Side-chain changes in a minibinder designed against Actinomyces S-adenosylmethionine decarboxylase

The binder covered a surface of Actinomyces S-adenosylmethionine decarboxylase formed mainly by β-strands, with loops and the N-terminus along its edge. All structures and outcomes below are a prediction model's assessment of the interface, and none was measured in a laboratory.

Target sequence: MDFAEVWTVSYRLSGARPDLLNDLPTVRRALQDSAQAAGLHVLSCAHHTFTPQGVSLALILSESHLAAHTWPEAGGAYVTATSCSPASKEAVTAVADVLTRAFDAQEVTSTVVSL

Starting binder, 74 residues: MSEENAEIIMLPAVWEKDGKVYPVELYFARAKNKKEAEEVIDYLRREAEKKGRKLFVLIFETPEGEYAIEAILI

Modelled complex:
Amino acid sequence: MDFAEVWTVSYRLSGARPDLLNDLPTVRRALQDSAQAAGLHVLSCAHHTFTPQGVSLALILSESHLAAHTWPEAGGAYVTATSCSPASKEAVTAVADVLTRAFDAQEVTSTVVSL
Amino acid sequence: MSEENAEIIMLPAVWEKDGKVYPVELYFARAKNKKEAEEVIDYLRREAEKKGRKLFVLIFETPEGEYAIEAILI
Repeated sequence: MDFAEVWTVSYRLSGARPDLLNDLPTVRRALQDSAQAAGLHVLSCAHHTFTPQGVSLALILSESHLAAHTWPEAGGAYVTATSCSPASKEAVTAVADVLTRAFDAQEVTSTVVSL
Repeated sequence: MSEENAEIIMLPAVWEKDGKVYPVELYFARAKNKKEAEEVIDYLRREAEKKGRKLFVLIFETPEGEYAIEAILI
């Protein structure tokens, strides 16, 4: 069985607060709020924290996943929403707004990629 | 993968589309430099070949030259 298409929306965060980017509960909540804003149901969560700092966290959703990768020292992060279907423009905008507020980011830009 | 320079995390998952269930493996890794990132990707390519699956990879680079790698085998 061939799975023909995988789509990712990549959100690049800049000028975000390092303390929030390095706070696991904050990162988890940001992704949970993003899933809710996109109308998606969270099934499970996994994470890894890095030395000296930084978080990678994934939420497993029924038809997709969300992931975050943070570099607190740079005030930056990437968040991805990967699924077998392209996201609506409305969902992309809503998630960007959630991420902006969650990390007090100066800028959040999005890119849609077909993998 | 047990390389001390790059830790690779794998999460088993499933995706549903059109009433079909697709078992998938999600991979997450962080690499300190391009050499480590290439080693992670080579490992993932070998895993995909061994399992007869498609590999989809995303790579994110900071200005400081570090990398986050996200991949899916399906």

Four binder strands faced the target. The first ran from target H48 past A46 and I60 toward C84. The second and fourth met target H65, H69 and W71, and the third touched V6, T8, Y78 and L115. Each step changed the running best, initially the starting binder, and was compared with it. All changes refer to binder residues.

Step 1. E70H was inferior by the score and was discarded. On the fourth strand, binder E70 had hydrogen-bonded to target H65, H69 and T80, whereas histidine kept only the bond to T80. A carboxylate can accept hydrogen bonds from several directions, which probably suited this polar cluster better than a rigid ring did.

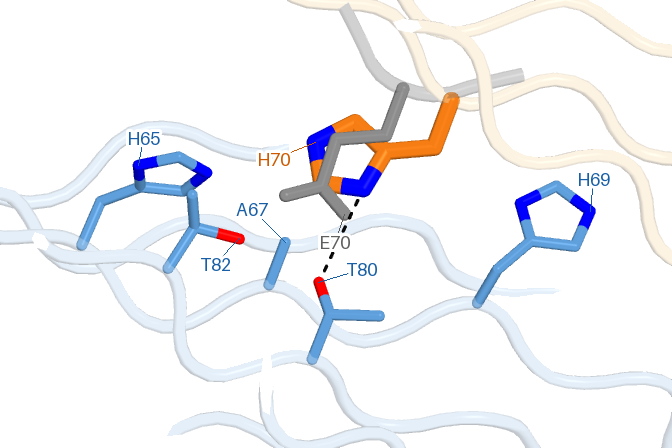
E70H near target H65, H69 and T80, with the old side chain in gray, the new one in orange and target residues in blue. Throughout, dashed lines are the polar contacts of just the one model drawn; a bond that most other predictions lack is treated as absent in the text.

Step 2. Y22N+K54R+E64I+E66D performed about level with the running best in silico and was not kept. Binder N22 largely gave up the tyrosine's packing on target M1 and F3, and the shorter D66 lost the hydrogen bond to target W71. In exchange, binder R54 bonded to the backbone of target F3, and I64, in a binder loop, rested against target W71 and E73. Gains and losses may have cancelled.

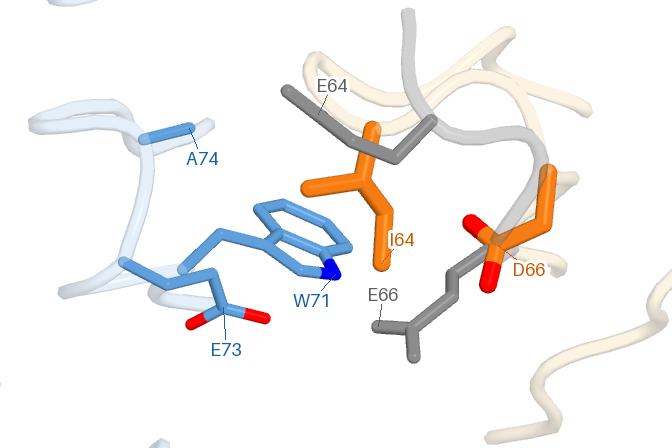
E64I and E66D beside target W71, E73 and A74.

Step 3. L11I was essentially tied by the score, so the starting binder stayed. Both isomers packed against target A46 from the first strand, suggesting that either hydrophobic shape fitted there.

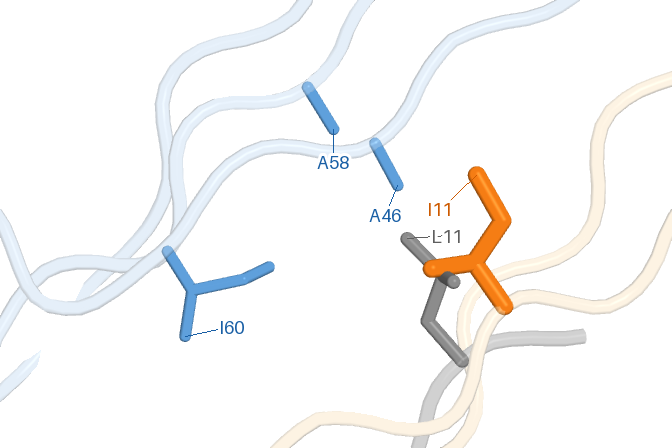
L11I with target A46, A58 and I60.

Step 4. L11I+V57M+T62G+E66Q outperformed the starting binder in silico and became the running best. Binder I11 now reached target I60 as well as A46, while M57 only grazed target L115. Binder G62 gave up most of the threonine's contact with target W71, and the neighboring binder P63 settled against that ring. Binder Q66 kept the hydrogen bond to W71 while removing a negative charge near target E73. Relief of that repulsion was a plausible benefit, but no change could be credited individually, and L11I alone had made little difference.

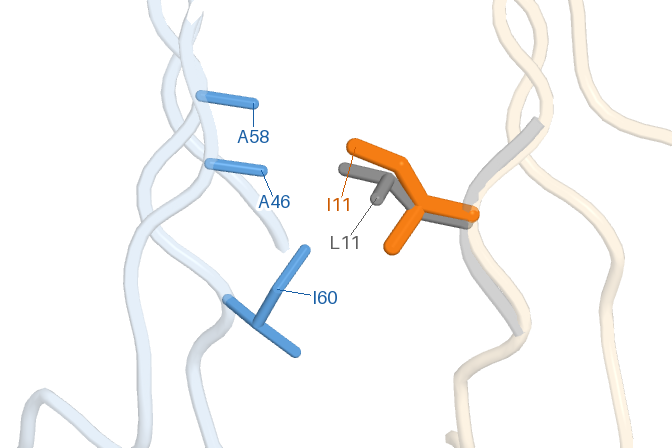
L11I, one of this step's changes, with target A46, A58 and I60.

Step 5. F28V+R30V, both on the second strand, underperformed in silico and was dropped. Binder F28 had lain against target A58, H65 and A67, whereas valine only brushed S56 and H69. Binder V30 still touched target F50 but lacked the arginine's packing on W71 and its hydrogen bond to the T70 backbone. Losing that long, polar reach may have been costly, although the pair did not separate the two effects.

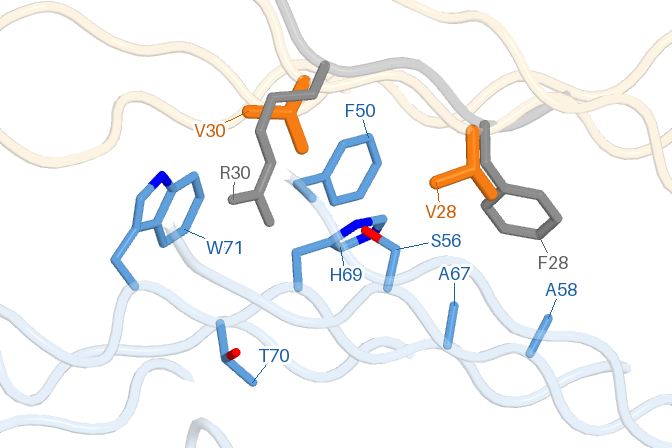
R30V and F28V with target F50, A58, H69, T70 and W71.

Step 6. E7L+I9N+W15T+E70N was far inferior by the score and was rejected. Binder W15 had spread across target F3, V6, E63, S64, T82, S83 and C84, of which threonine reached only F3. Binder N70 bonded to target H69 and T80 but missed H65, and N9 scarcely met target H48. New packing of binder L7 on target H48 and F50 apparently could not offset these combined losses.

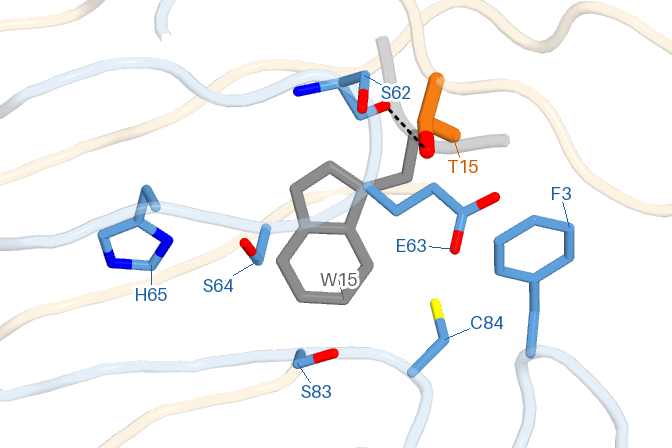
W15T with target F3, E63, S64, S83 and C84.

Step 7. G62Y+I72N underperformed the running best in silico and was set aside. Binder Y62 added packing on target W71, while N72 replaced hydrophobic contact with target H65 and T82 by a hydrogen bond to H65. Elsewhere, binder I11 left target I60, and K17 lost its bond to the target C84 backbone. The new interactions may have been worth less than those displaced.

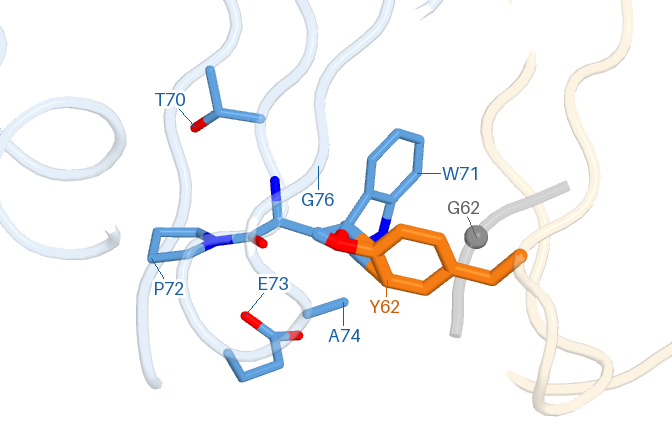
G62Y beside target W71, E73 and A74.

Step 8. With E70R, the design was far inferior by the score, and glutamate was retained. Arginine lay against target A67 and H69 and bonded to T80, but the hydrogen bonds to H65 and H69 disappeared. As with histidine in step 1, keeping the T80 bond was not enough. The site appeared to prefer a compact, negatively charged acceptor to a long, positive donor.

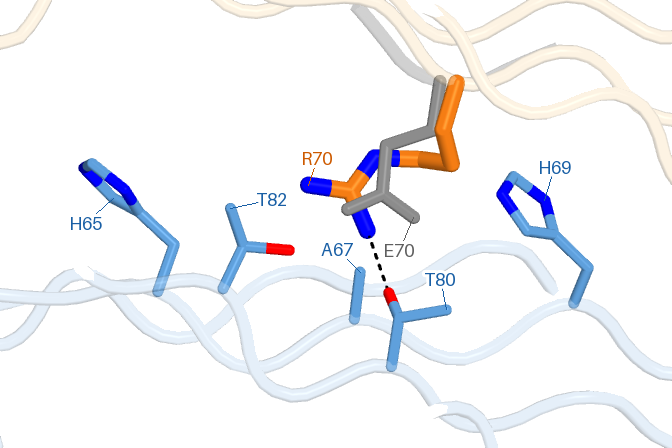
E70R among target H65, A67, H69 and T80.

Step 9. K17Q+F28Q+R30I+F56L underperformed by a wide margin in silico and was discarded. The changes affected binder K17 at target C84, F28 at target A58, H65 and A67, R30 at target F50, T70 and W71, and F56 at target V6 and L115. The model could not place this variant with confidence, so no new contacts were available to explain the result.

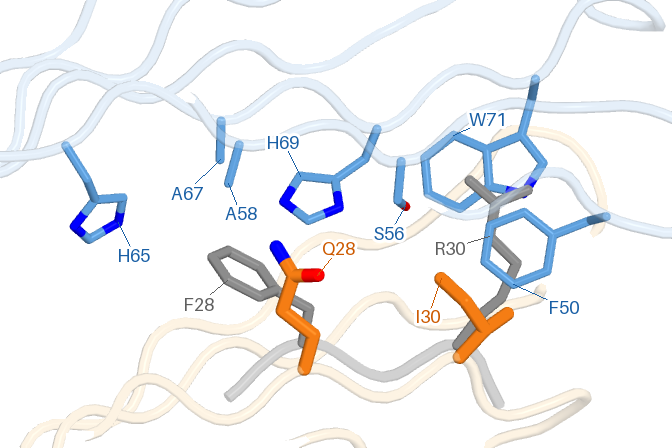
R30I and F28Q near target F50, A58, H65 and W71, with the variant laid onto the earlier design's pose.

Step 10. F28T+R30Q proved inferior by the score and was not adopted. Binder T28 touched target H69 in place of the phenylalanine's partners. Binder Q30 kept contact with target F50 and formed hydrogen bonds to S56 and W71, but lost the one to the T70 backbone. The bonds from binder Q66 to target W71 and from binder E70 to target H65 also vanished, so the new polar contacts may have come at the expense of established ones.

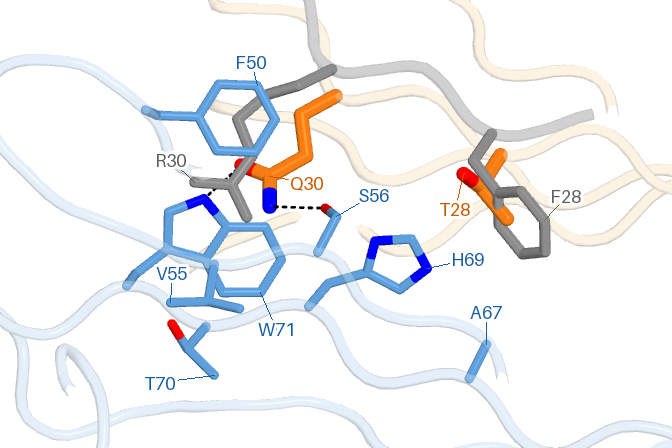
R30Q and F28T with target F50, S56, H69, T70 and W71.

Step 11. I9M was superior by the score and was carried forward. On the first strand, isoleucine had rested on target H48, whereas methionine packed against A46 and H47. Its longer, unbranched side chain probably fitted this stretch of target strand better. The gain came even though binder W15 and I72 both lost contact with target T82.

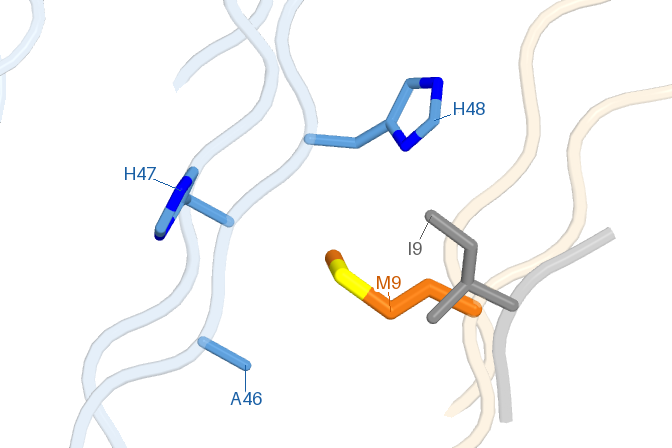
I9M alongside target A46, H47 and H48.

Step 12. L26Q+R30F+M57L+Y67W strongly underperformed in silico, leaving the running best unchanged. Binder Q26 traded packing on target H65 for a hydrogen bond. Binder F30 lay against target H48, F50 and S56 but no longer reached T70 or W71, and neither L57 nor W67 held a steady contact. The binder's first strand also lost packing on target F3, A46 and H47, and its E16 came near the like-charged target E63. The penalty may therefore have had several sources.

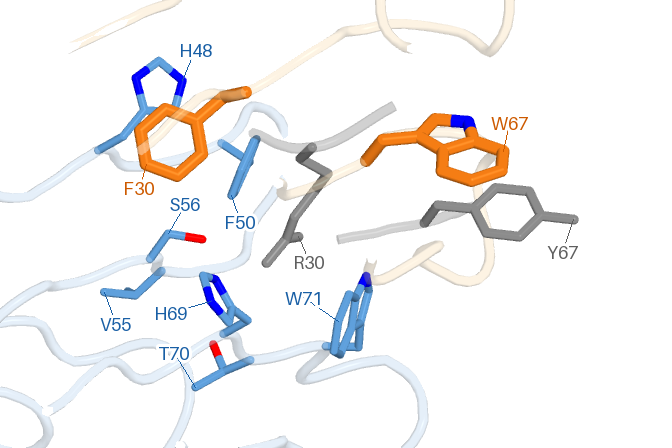
R30F and Y67W with target H48, F50, S56, T70 and W71.

Step 13. I11E+I72K was inferior by the score and was dropped. Binder E11 kept contact with target A46 but lost I60, while K72 packed on target H65 and T82. Binder M9 also left target A46 and touched H48. Both changes put charges where hydrocarbon had packed, and the cost of shedding water from those charges may have gone unrepaid.

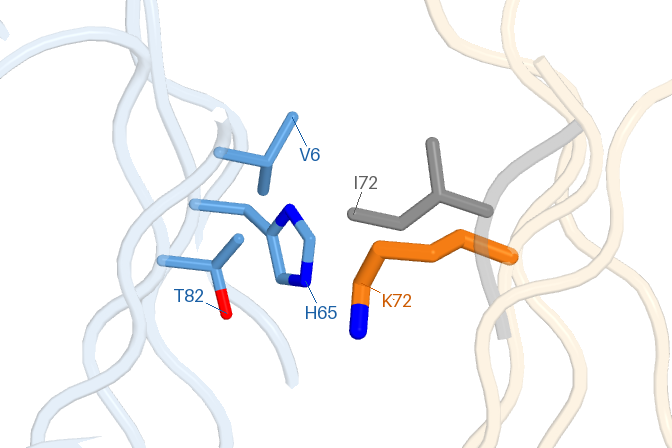
I72K near target V6, H65 and T82.

Step 14. K17L+F28V outperformed the running best in silico and replaced it. Binder L17 kept the packing on target F3 and C84 without the lysine's hydrogen bond to the C84 backbone. Binder V28 only skimmed target S56, A58 and H69, but binder A13 gained contact with target I60, and binder F60 with target H69. The smaller residue may have let its neighbors sit closer. Because F28V had also been present in step 5, that earlier loss now pointed more toward R30V, although the backgrounds differed.

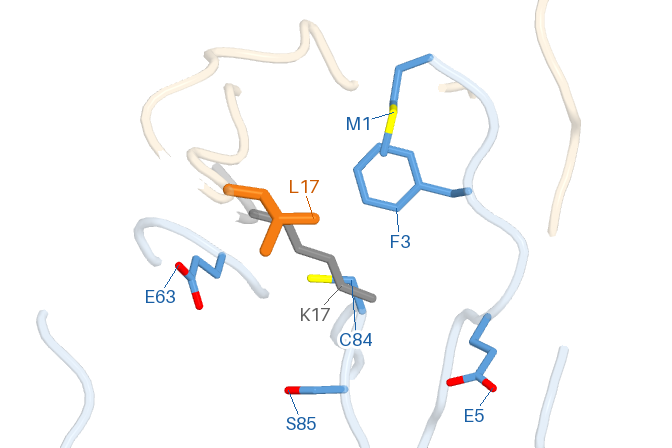
K17L near target F3, E63 and C84.

Step 15. E7K+I11R+V28E+Q66D was far inferior by the score and was rejected. Binder K7 lost the glutamate's contact with target F50, while R11 still lay on target A46 and I60. Binder E28 hydrogen-bonded to target H65, and D66 to target W71. The binder shifted on the target, however, pulling its M9 off A46 and H47 and its A13 off I60. New charges in a largely nonpolar contact area may have driven that movement.

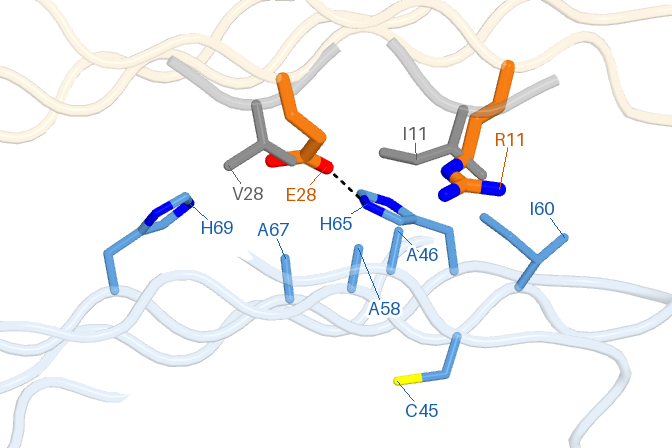
I11R and V28E with target A46, A58, I60 and H65.

Step 16. R30M+F60I+E61M+E70Y underperformed severely in silico and was not kept. It removed the hydrogen-bonding groups of binder R30 and E70, along with the ring of binder F60, which had covered target S10, H69, Y78 and T80. Binder E61 had been only marginally in contact with target Y78. No reliable binding arrangement was predicted, so the loss could not be apportioned.

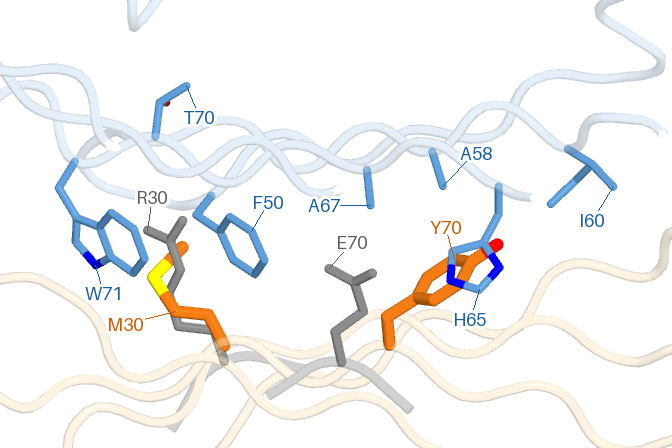
E70Y and R30M with target F50, H65, T70 and W71.

Step 17. V28F+E64L was far inferior by the score and was discarded. Binder F28 regained its packing on target A58, H65 and A67, and the loop residue L64 touched target E73, where glutamate had made no stable contact. Meanwhile, binder A13 separated from target I60 and binder F60 from target H69, undoing the contacts gained in step 14.

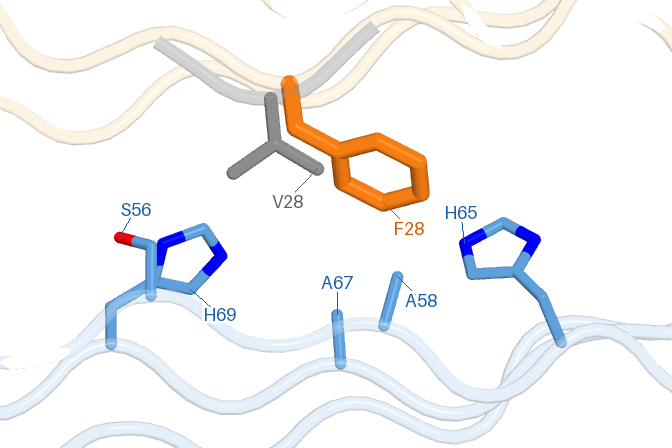
V28F, one of this step's changes, with target A58, H65, A67 and H69.

Step 18. V28F alone underperformed in silico, so valine stayed. The ring again packed on target A58, H65 and A67, and binder A13 and F60 again lost target I60 and H69, respectively. This isolated a preference for valine in this background, plausibly because the bulkier ring held neighboring residues away from the target. The larger loss in step 17 suggested an added cost from E64L, which its contacts did not explain.

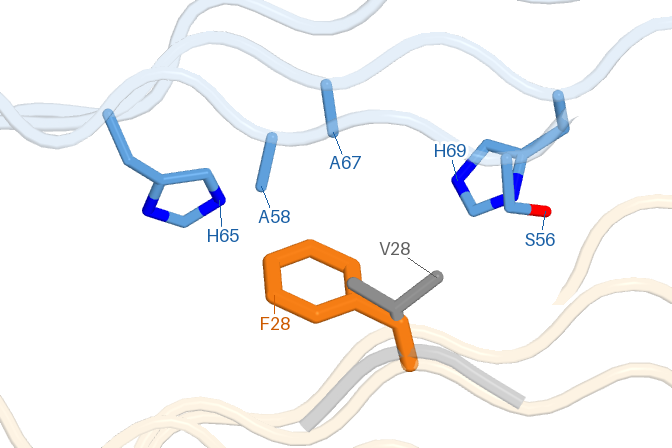
V28F with target S56, A58, H65, A67 and H69.

Step 19. M9I+Y22P+L26F+I72L was far inferior by the score and was not adopted. Binder I9 returned to target H48, reversing the change favored in step 11. Binder P22 lost the tyrosine's contact with target M1 and F3, and proline, lacking a backbone NH, may also have disturbed the second strand. Binder F26 filled the space against target A58, H65 and A67 that F28 had once occupied, while L72 moved from target V6 to H65. Their individual effects were not resolved.

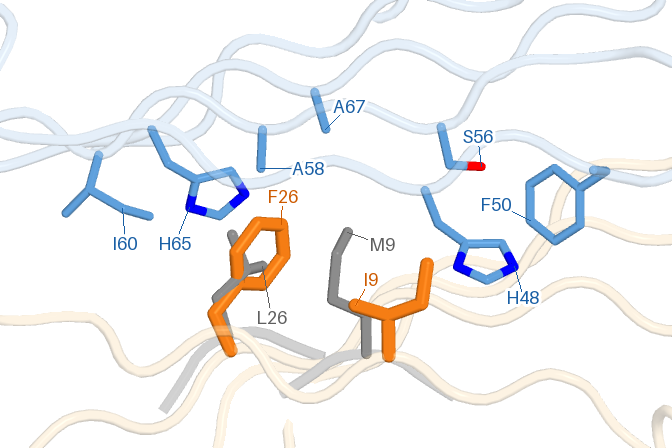
L26F and M9I with target H48, A58, H65 and A67.

The best design overall came from step 14 and carried I9M+L11I+K17L+F28V+V57M+T62G+E66Q. It was far superior to the starting binder by the score, and its interface was predicted with confidence.

Final binder: MSEENAEIMMIPAVWELDGKVYPVELYVARAKNKKEAEEVIDYLRREAEKKGRKLFMLIFEGPEGQYAIEAILI

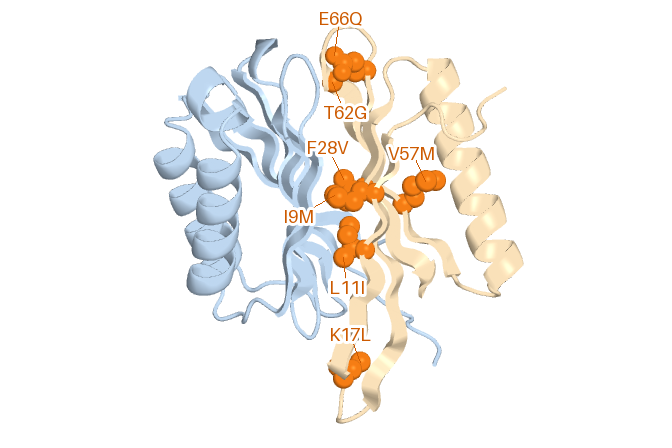
The whole final complex, with the target in pale blue, the binder in pale orange and side chains that differ from the start as orange spheres.

On this target, the predictions favored a central polar anchor surrounded by well-fitted hydrophobic side chains. Single changes supported three choices: glutamate at binder position 70, bonding to target H65, H69 and T80; flexible methionine at 9, against target A46 and H47; and valine over phenylalanine at 28, even though valine touched the target less.

Evidence for the other positions came from combined changes and modelled contacts. It favored arginine at binder position 30, spanning target F50, W71 and the T70 backbone, and a neutral hydrogen-bonding residue at 66, beside target W71 and E73. The binder's aromatic residues supplied broad packing: W15 at target E63, S64, S83 and C84, Y22 at target M1 and F3, F56 at target V6 and L115, and F60 at target H69, Y78 and T80. Aliphatic residues suited binder positions 11, 17, 26 and 72.

The predictions argued against replacing binder E70 or R30, shrinking W15, putting charges at binder positions 11 or 72, and adding bulk at 28. An extra contact was of little predicted value when it displaced those made by its neighbors.